# Side-chain swaps in a minibinder against a bacterial 4Fe-4S domain protein

The target is a divergent 4Fe-4S mono-cluster domain-containing protein from bacteria.

Target sequence: MSDNQLLERGFRRYHGEEINVYFNKEICEHAAECVGNAPEVFDTKKRPWITPDEASALKVERTVKLCPSGALQYRYDN

Starting minibinder: SRRLRRFVRRRFRRRLRRFRRRHRNLSRRKRRFFRRNARRYLAMLLSMVEKRPGFTEADAEKKMQRFFDLMDVVAEDEGDPEDYDDALAAL

Every structure here was predicted, and each verdict on binding comes from a computed assessment of the interface rather than a measurement.

## Asp85→Glu, Ala87→Ser and Leu88→Phe

The first design changed three residues in the binder's fourth helix. Their original contacts were unknown, because the starting binder could not be placed reliably on the target.

Together, the swaps were expected to enhance affinity. Glu85 lay against the target's Lys25, Phe88 grazed its His30, and Ser87 rested on its Thr44, hydrogen-bonding to that residue's backbone. The new hydroxyl may have helped anchor the helix, though no swap could be credited alone. This design became the template, the sequence on which further swaps were made.

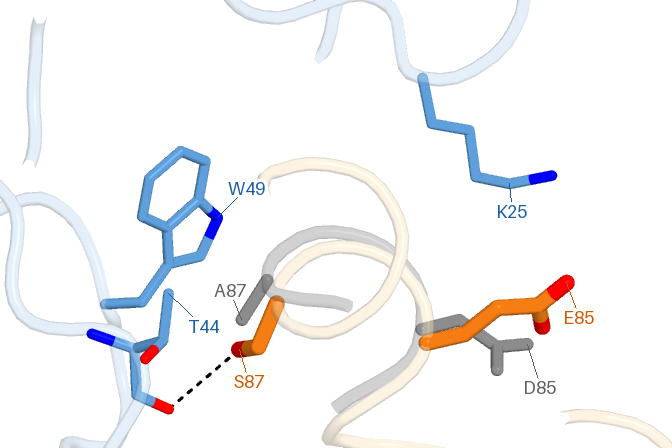
Ala87→Ser and Asp85→Glu near target Lys25, Thr44 and Trp49, with old side chains in gray, new ones in orange and target residues in blue. Here and below, any dashes link polar atoms that lie close in one sampled model; the text follows the consensus of the predictions, so the two can differ.

## Tyr84→Asp and Leu91→Val

Tyr84, in the fourth helix, leaned on the target's Arg47. The binder's last residue, Leu91, touched target Thr44 and hydrogen-bonded through its backbone to target His30.

The pair was predicted to be neutral. Neither replacement kept a steady contact, but the binder adopted a different pose, which may have offset the losses. The template was unchanged.

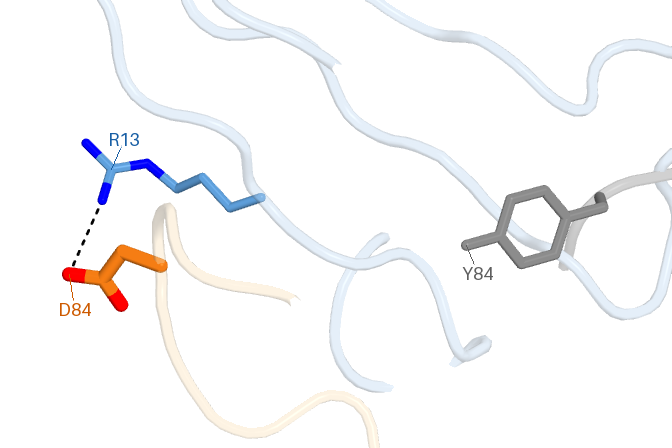
Tyr84→Asp near target Arg13, with the old binder laid onto the new pose.

## Met44→Arg, Arg66→Leu and Glu85→Asp

In the binder's second helix, Met44 sat against target His30. Arg66, in the third, brushed target Ala32, while Glu85 lay along target Lys25.

No real change in affinity was expected, and the swaps were dropped. The pose shifted here too: Arg44 formed a salt bridge with target Glu29, Leu66 met target Val35, and Asp85 had no lasting partner. One set of contacts seemed to have been traded for a comparable one.

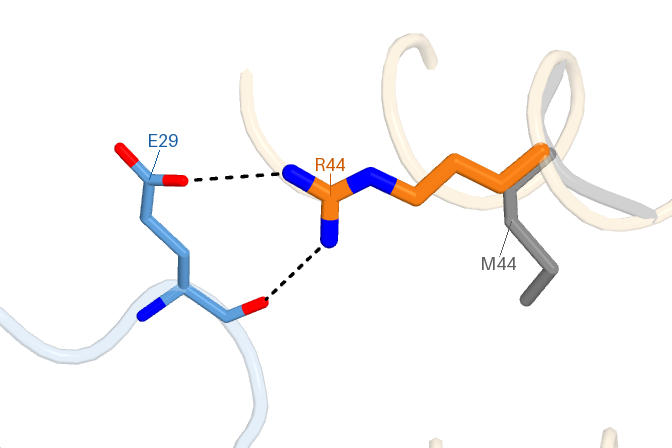
Met44→Arg beside target Glu29, with the old binder superimposed on the new pose.

## Asp86→Glu

From the fourth helix, Asp86 reached two strand residues of the target, hydrogen-bonding to Tyr14 and resting against Phe23.

Lengthening it was predicted to be neutral. Glu86 kept those contacts, added a hydrogen bond to target Trp49 and touched target Lys25. The cost of ordering a more flexible side chain may have cancelled these gains. The template kept Asp86.

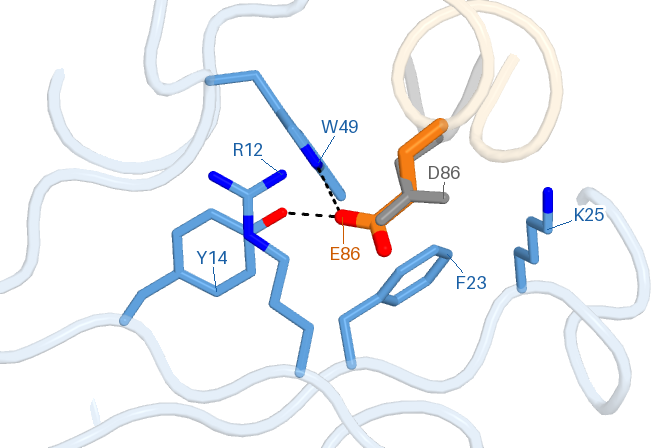
Asp86→Glu among target Arg12, Tyr14, Phe23, Lys25 and Trp49.

## Asp77→Gly, Asp83→Asn and Asp86→Glu

Asp77, in a binder loop, and Asp83, in the fourth helix, both formed salt bridges with target Arg47. Asp86 still met target Tyr14 and Phe23.

Affinity was expected to stay about level, so the template stood. Both salt bridges vanished, as did the hydrogen bond from binder Ser87 to target Thr44. However, Asn83 bonded to Arg47 through its backbone, and Glu86 again reached target Trp49 and Lys25. The salt bridges appeared dispensable in this combination.

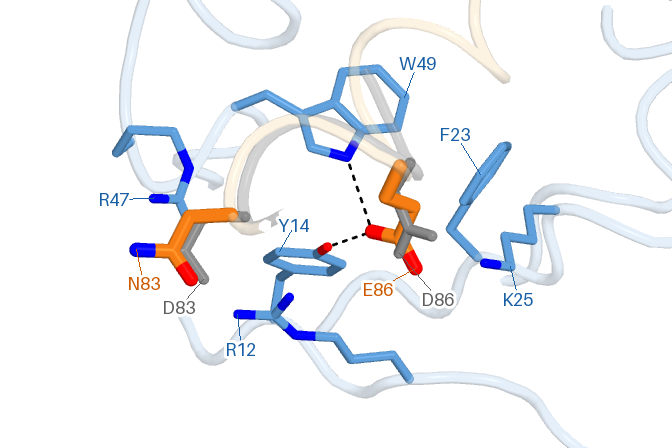
Asp86→Glu and Asp83→Asn, with target residues including Tyr14, Phe23, Arg47 and Trp49.

## Met44→Phe and Ser87→Ile

The binder's Met44 contacted target His30, and Ser87 hydrogen-bonded to the backbone of target Thr44.

These swaps were predicted to be strongly deleterious and were discarded. The binder no longer had a dependable placement. Isoleucine adds bulk and lacks serine's hydroxyl, which could explain the loss, but the rigid ring at position 44 may also have contributed.

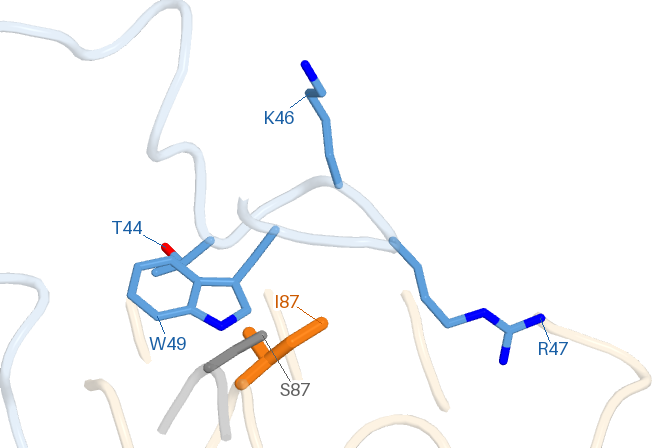
Ser87→Ile beside target Thr44, Lys46, Arg47 and Trp49.

## Asp80→Glu and Ser87→Thr

Asp80, in the loop before the fourth helix, only skimmed target Arg47. Ser87 sat against target Thr44.

Though chemically conservative, the pair was expected to reduce affinity sharply, and no reliable pose emerged. Threonine retains the hydroxyl, so its extra methyl group may have crowded the site or strained the helix. Glu80 could not be ruled out as the cause, and neither swap was kept.

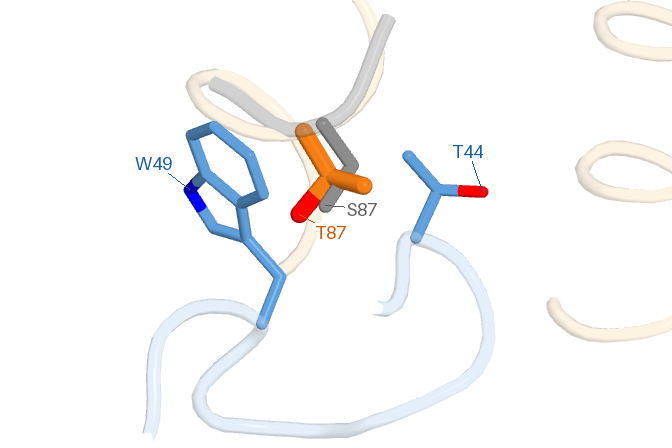
Ser87→Thr next to target Thr44 and Trp49.

## Phe34→Leu and Ala89→Tyr

Phe34, in the second helix, had no steady contact with the target. Ala89, in the fourth, touched target Lys25 and made a backbone hydrogen bond to target His30.

This combination was predicted to be beneficial and became the new template. Leu34 stayed clear of the target, while Tyr89 kept alanine's contacts. An aromatic ring can cover more of lysine's hydrocarbon stem than a methyl group can, a plausible source of the gain, though Leu34 may have helped indirectly.

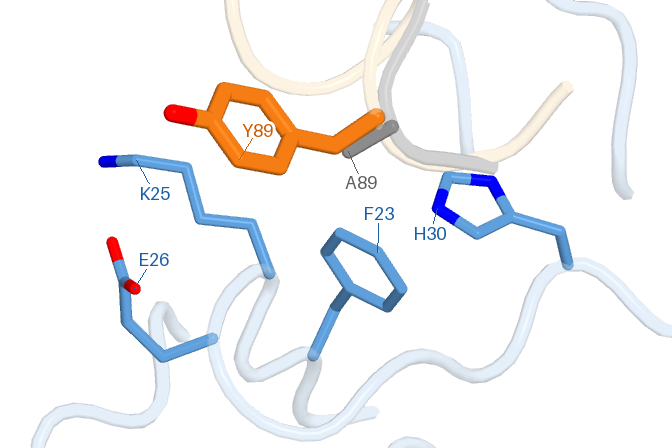
Ala89→Tyr near target Phe23, Lys25, Glu26 and His30.

## Val73→Ile and Glu85→Tyr

Val73, in the third helix, nestled against target Lys45, and Glu85 lay beside target Lys25.

A large drop in affinity was expected, and the template was retained. The binder's position became uncertain. Either larger side chain might have fitted poorly, and tyrosine also removed a negative charge near a lysine.

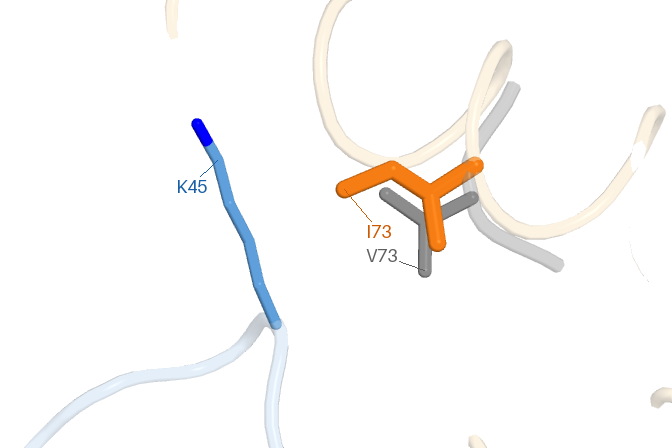
Val73→Ile beside target Lys45.

## Arg66→Met

Arg66, in the binder's third helix, made only glancing contact with Ala32 in a target helix.

This single swap was expected to enhance affinity greatly, and it entered the template. Met66 itself had no steady target contact, but the interface changed elsewhere. Binder Arg52 and Lys63 gained salt bridges to target Glu33, and binder Ala90 formed a backbone-to-backbone hydrogen bond with target Ala31. Meanwhile, Lys63's bond to the backbone of target His30 was lost, as was Tyr89's backbone bond to that residue.

Removing a bulky, charged neighbor may have let the basic residues settle against Glu33. Leucine at position 66 had shown no such benefit, but it came with other swaps and a different pose.

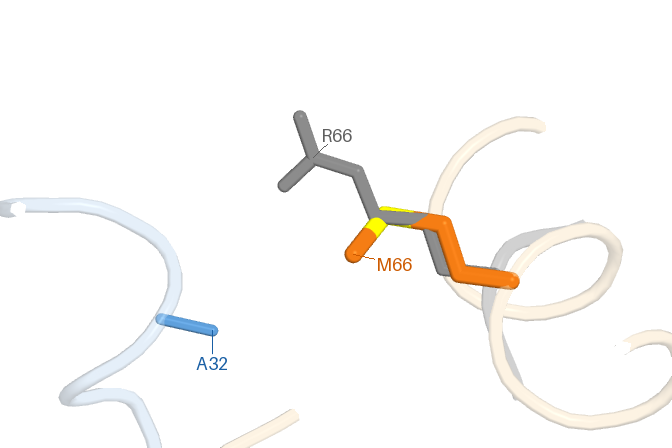
Arg66→Met near target Ala32.

## Leu70→Trp

Also in the third helix, Leu70 lightly touched the target's Thr44 and Lys45.

Tryptophan was predicted to be highly deleterious and was not adopted. It pressed against Thr44, while binder Ser87 and Tyr89 gained contacts with target Trp49 and Phe23, respectively. But Lys63 lost its salt bridge to target Glu33, and Ala90 lost its backbone bonds to target Ala31 and Ala32. The large ring probably levered the binder away from that helix.

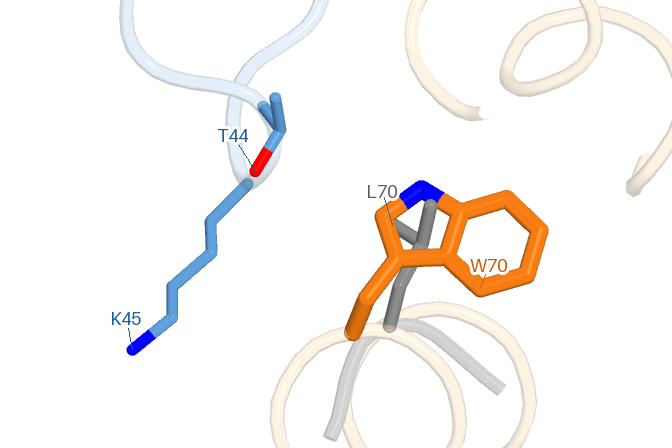
Leu70→Trp beside target Thr44 and Lys45.

## Met44→Asn, Gly79→Thr and Tyr89→Asp

In the current template, Met44 lay across target Glu29 and His30. Gly79, in a loop, grazed target Arg47, and Tyr89 covered target Lys25.

The trio was expected to reduce affinity severely, so it was set aside. With no trustworthy pose, the cause was unclear. Two sizeable contact residues had become short and polar, and the loop had lost glycine's flexibility.

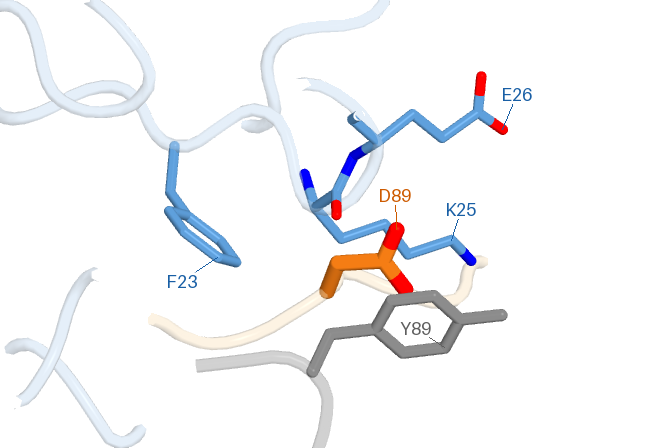
Tyr89→Asp near target Phe23, Lys25 and Glu26, with the variant laid onto the template's pose.

## Gly79→Asp, Tyr84→Asp and Ser87→Met

The binder's Gly79 and Tyr84 both bordered target Arg47, while Ser87 bonded to the backbone of target Thr44.

Here the prediction was strongly deleterious, without a credible pose, and the template stayed. Extra acidic residues near an arginine did not rescue the design. Ser87 had again given way to something larger, consistent with a tight site, though the other swaps might have been responsible.

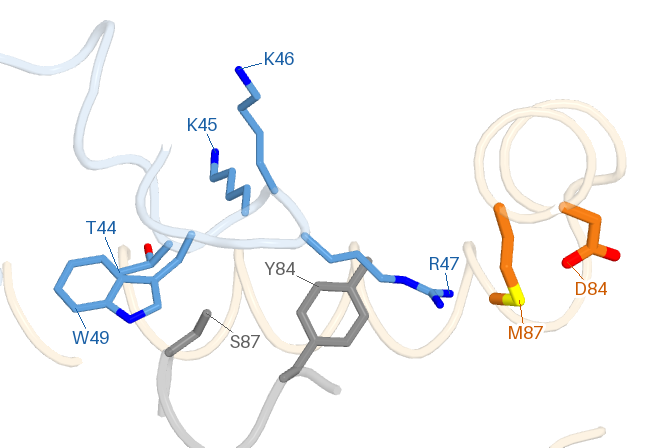
Ser87→Met and Tyr84→Asp along target Thr44 to Arg47 and Trp49, with the variant overlaid on the template's pose.

## Asp86→Glu in the Met66 template

By now, Asp86 formed a salt bridge with target Arg12 as well as contacting target Tyr14 and Phe23.

This time, glutamate was expected to reduce affinity substantially and was rejected. It again reached target Trp49 and Lys25, but touched Arg12 without forming the salt bridge. Binder Leu91 also lost its backbone bond to target His30. The extra length had probably been harmless earlier because there was no Arg12 bridge to disrupt.

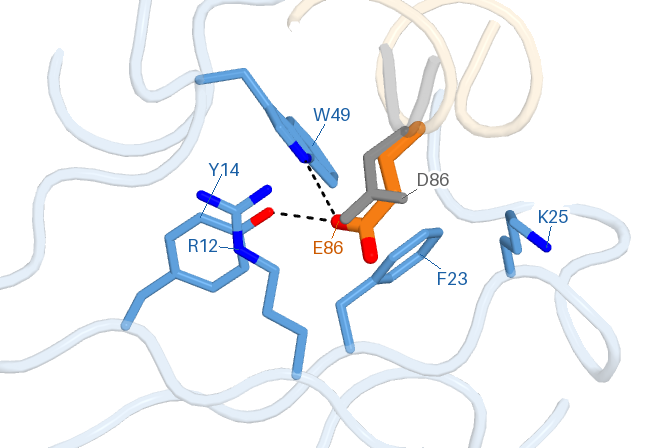
Asp86→Glu surrounded by target Arg12, Tyr14, Phe23, Lys25 and Trp49.

## Tyr41→Ile and Gln65→Glu

Neither Tyr41, in the second helix, nor Gln65, in the third, had a steady target contact.

The pair was predicted to be markedly deleterious and was left behind. The replacements also stayed off the target, yet binder Asp86 lost its salt bridge to target Arg12. Direct contacts did not explain this; a shift within the binder's fold was one possibility.

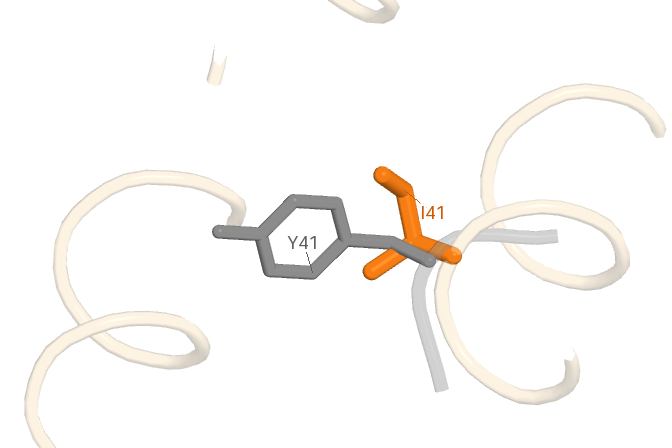
Tyr41→Ile, with no target residue close enough to be drawn.

## Glu85→Asp

Glu85 now made only light contact with target Lys25.

Restoring the original aspartate was expected to reduce affinity steeply, so Glu85 remained. The pose became unreliable, perhaps because aspartate has less reach and supports helices less well. The same swap had appeared in a neutral design, but there it had lost its contact in a different pose.

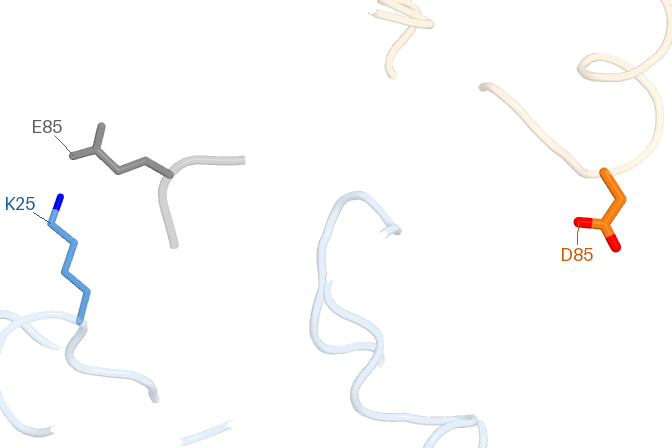
Glu85→Asp beside target Lys25, with the variant placed on the template's pose.

## Tyr89→Val

The binder's Tyr89 rested against target Lys25.

Valine was predicted to be very deleterious, leaving no convincing pose, and was not kept. It offers less surface than tyrosine and suits a helix less well than the alanine once tolerated here, so both packing and helix stability may have suffered.

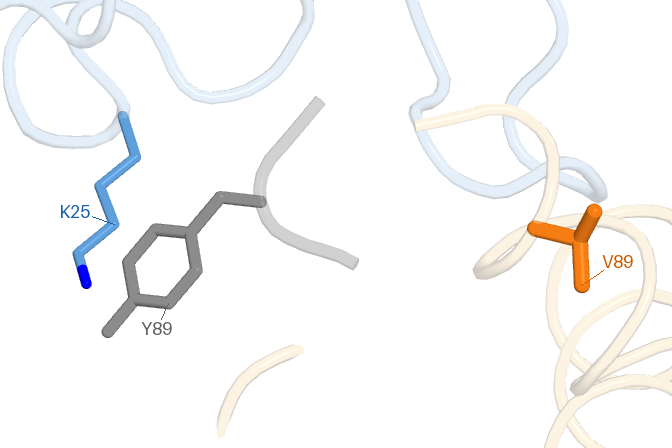
Tyr89→Val beside target Lys25, with the variant superimposed on the template's pose.

## Asp86→Asn

Asp86 held its salt bridge with target Arg12, alongside contacts with target Tyr14 and Phe23.

The uncharged look-alike was expected to reduce affinity considerably, and the template kept aspartate. Asn86 preserved the Tyr14 hydrogen bond and the Phe23 contact but lost the salt bridge. Taken with the glutamate result, this suggested that the template needed both charge and short length here.

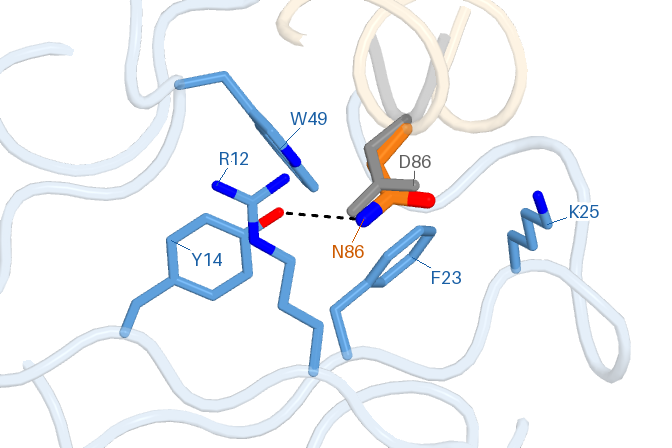
Asp86→Asn among target Arg12, Tyr14, Phe23, Lys25 and Trp49.

## Tyr84→Thr, Glu85→Val and Leu91→Arg

Tyr84 leaned on target Arg47 and Glu85 brushed target Lys25. Leu91 touched target Thr44 and made its backbone bond to target His30.

These swaps were predicted to be severely deleterious and were dropped. The binder could not be placed with confidence. Two β-branched residues may have unsettled the fourth helix, or arginine may have suited the Thr44 contact poorly.

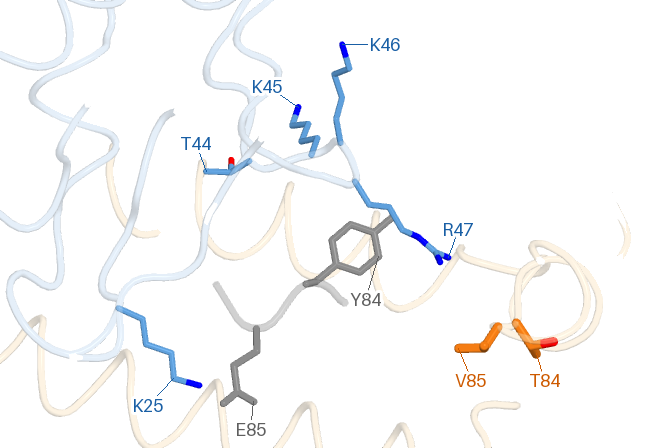
Tyr84→Thr and Glu85→Val near target Lys25 and Thr44 to Arg47, with the variant laid onto the template's pose.

## What this target wants from a binder

The best design was the template established by Arg66→Met, which also carried Phe34→Leu, Asp85→Glu, Ala87→Ser, Leu88→Phe and Ala89→Tyr. It had a confidently modelled interface and was expected to bind far better than the starting sequence.

Final minibinder: SRRLRRFVRRRFRRRLRRFRRRHRNLSRRKRRFLRRNARRYLAMLLSMVEKRPGFTEADAEKKMQMFFDLMDVVAEDEGDPEDYEDSFYAL

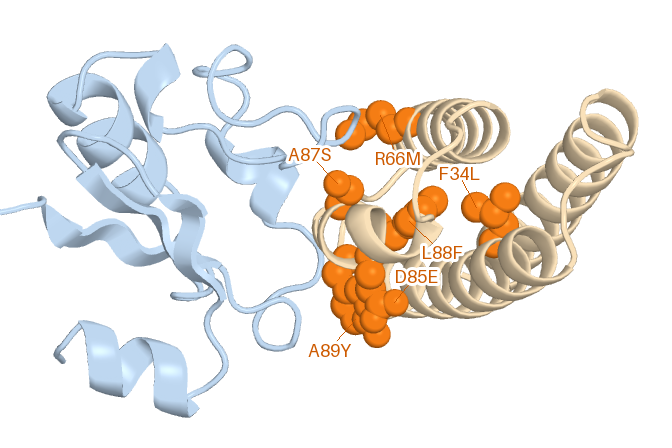
The final complex, with the target in pale blue, the binder in pale orange and side chains that differ from the start as orange spheres.

The predictions favored an interface built around the binder's fourth helix and tail. Position 86 called for aspartate, short and charged, facing target Arg12, Tyr14 and Phe23. Beside target Lys25, glutamate beat aspartate at 85 and tyrosine beat valine at 89. A small hydroxyl-bearing serine appeared best at 87, against target Thr44, although larger residues were tried only alongside other swaps. Ala90 and Leu91 supplied backbone hydrogen bonds to the target's His30 to Ala32 stretch.

Around this core, the modelled complex paired basic Arg52 and Lys63 with target Glu33, and did better with methionine than arginine at 66. Binder Met44 and Met48 covered target His30, and Val73 met target Lys45. Asp77, Asp83 and Tyr84 gathered around target Arg47, though the salt bridges there seemed replaceable in an earlier template.

The predictions argued against tryptophan's bulk at 70, probably against enlarging 87, and against changes that cost Asp86 its salt bridge, even from a distance. They favored preserving well-placed charges and backbone hydrogen bonds over simply adding contacts.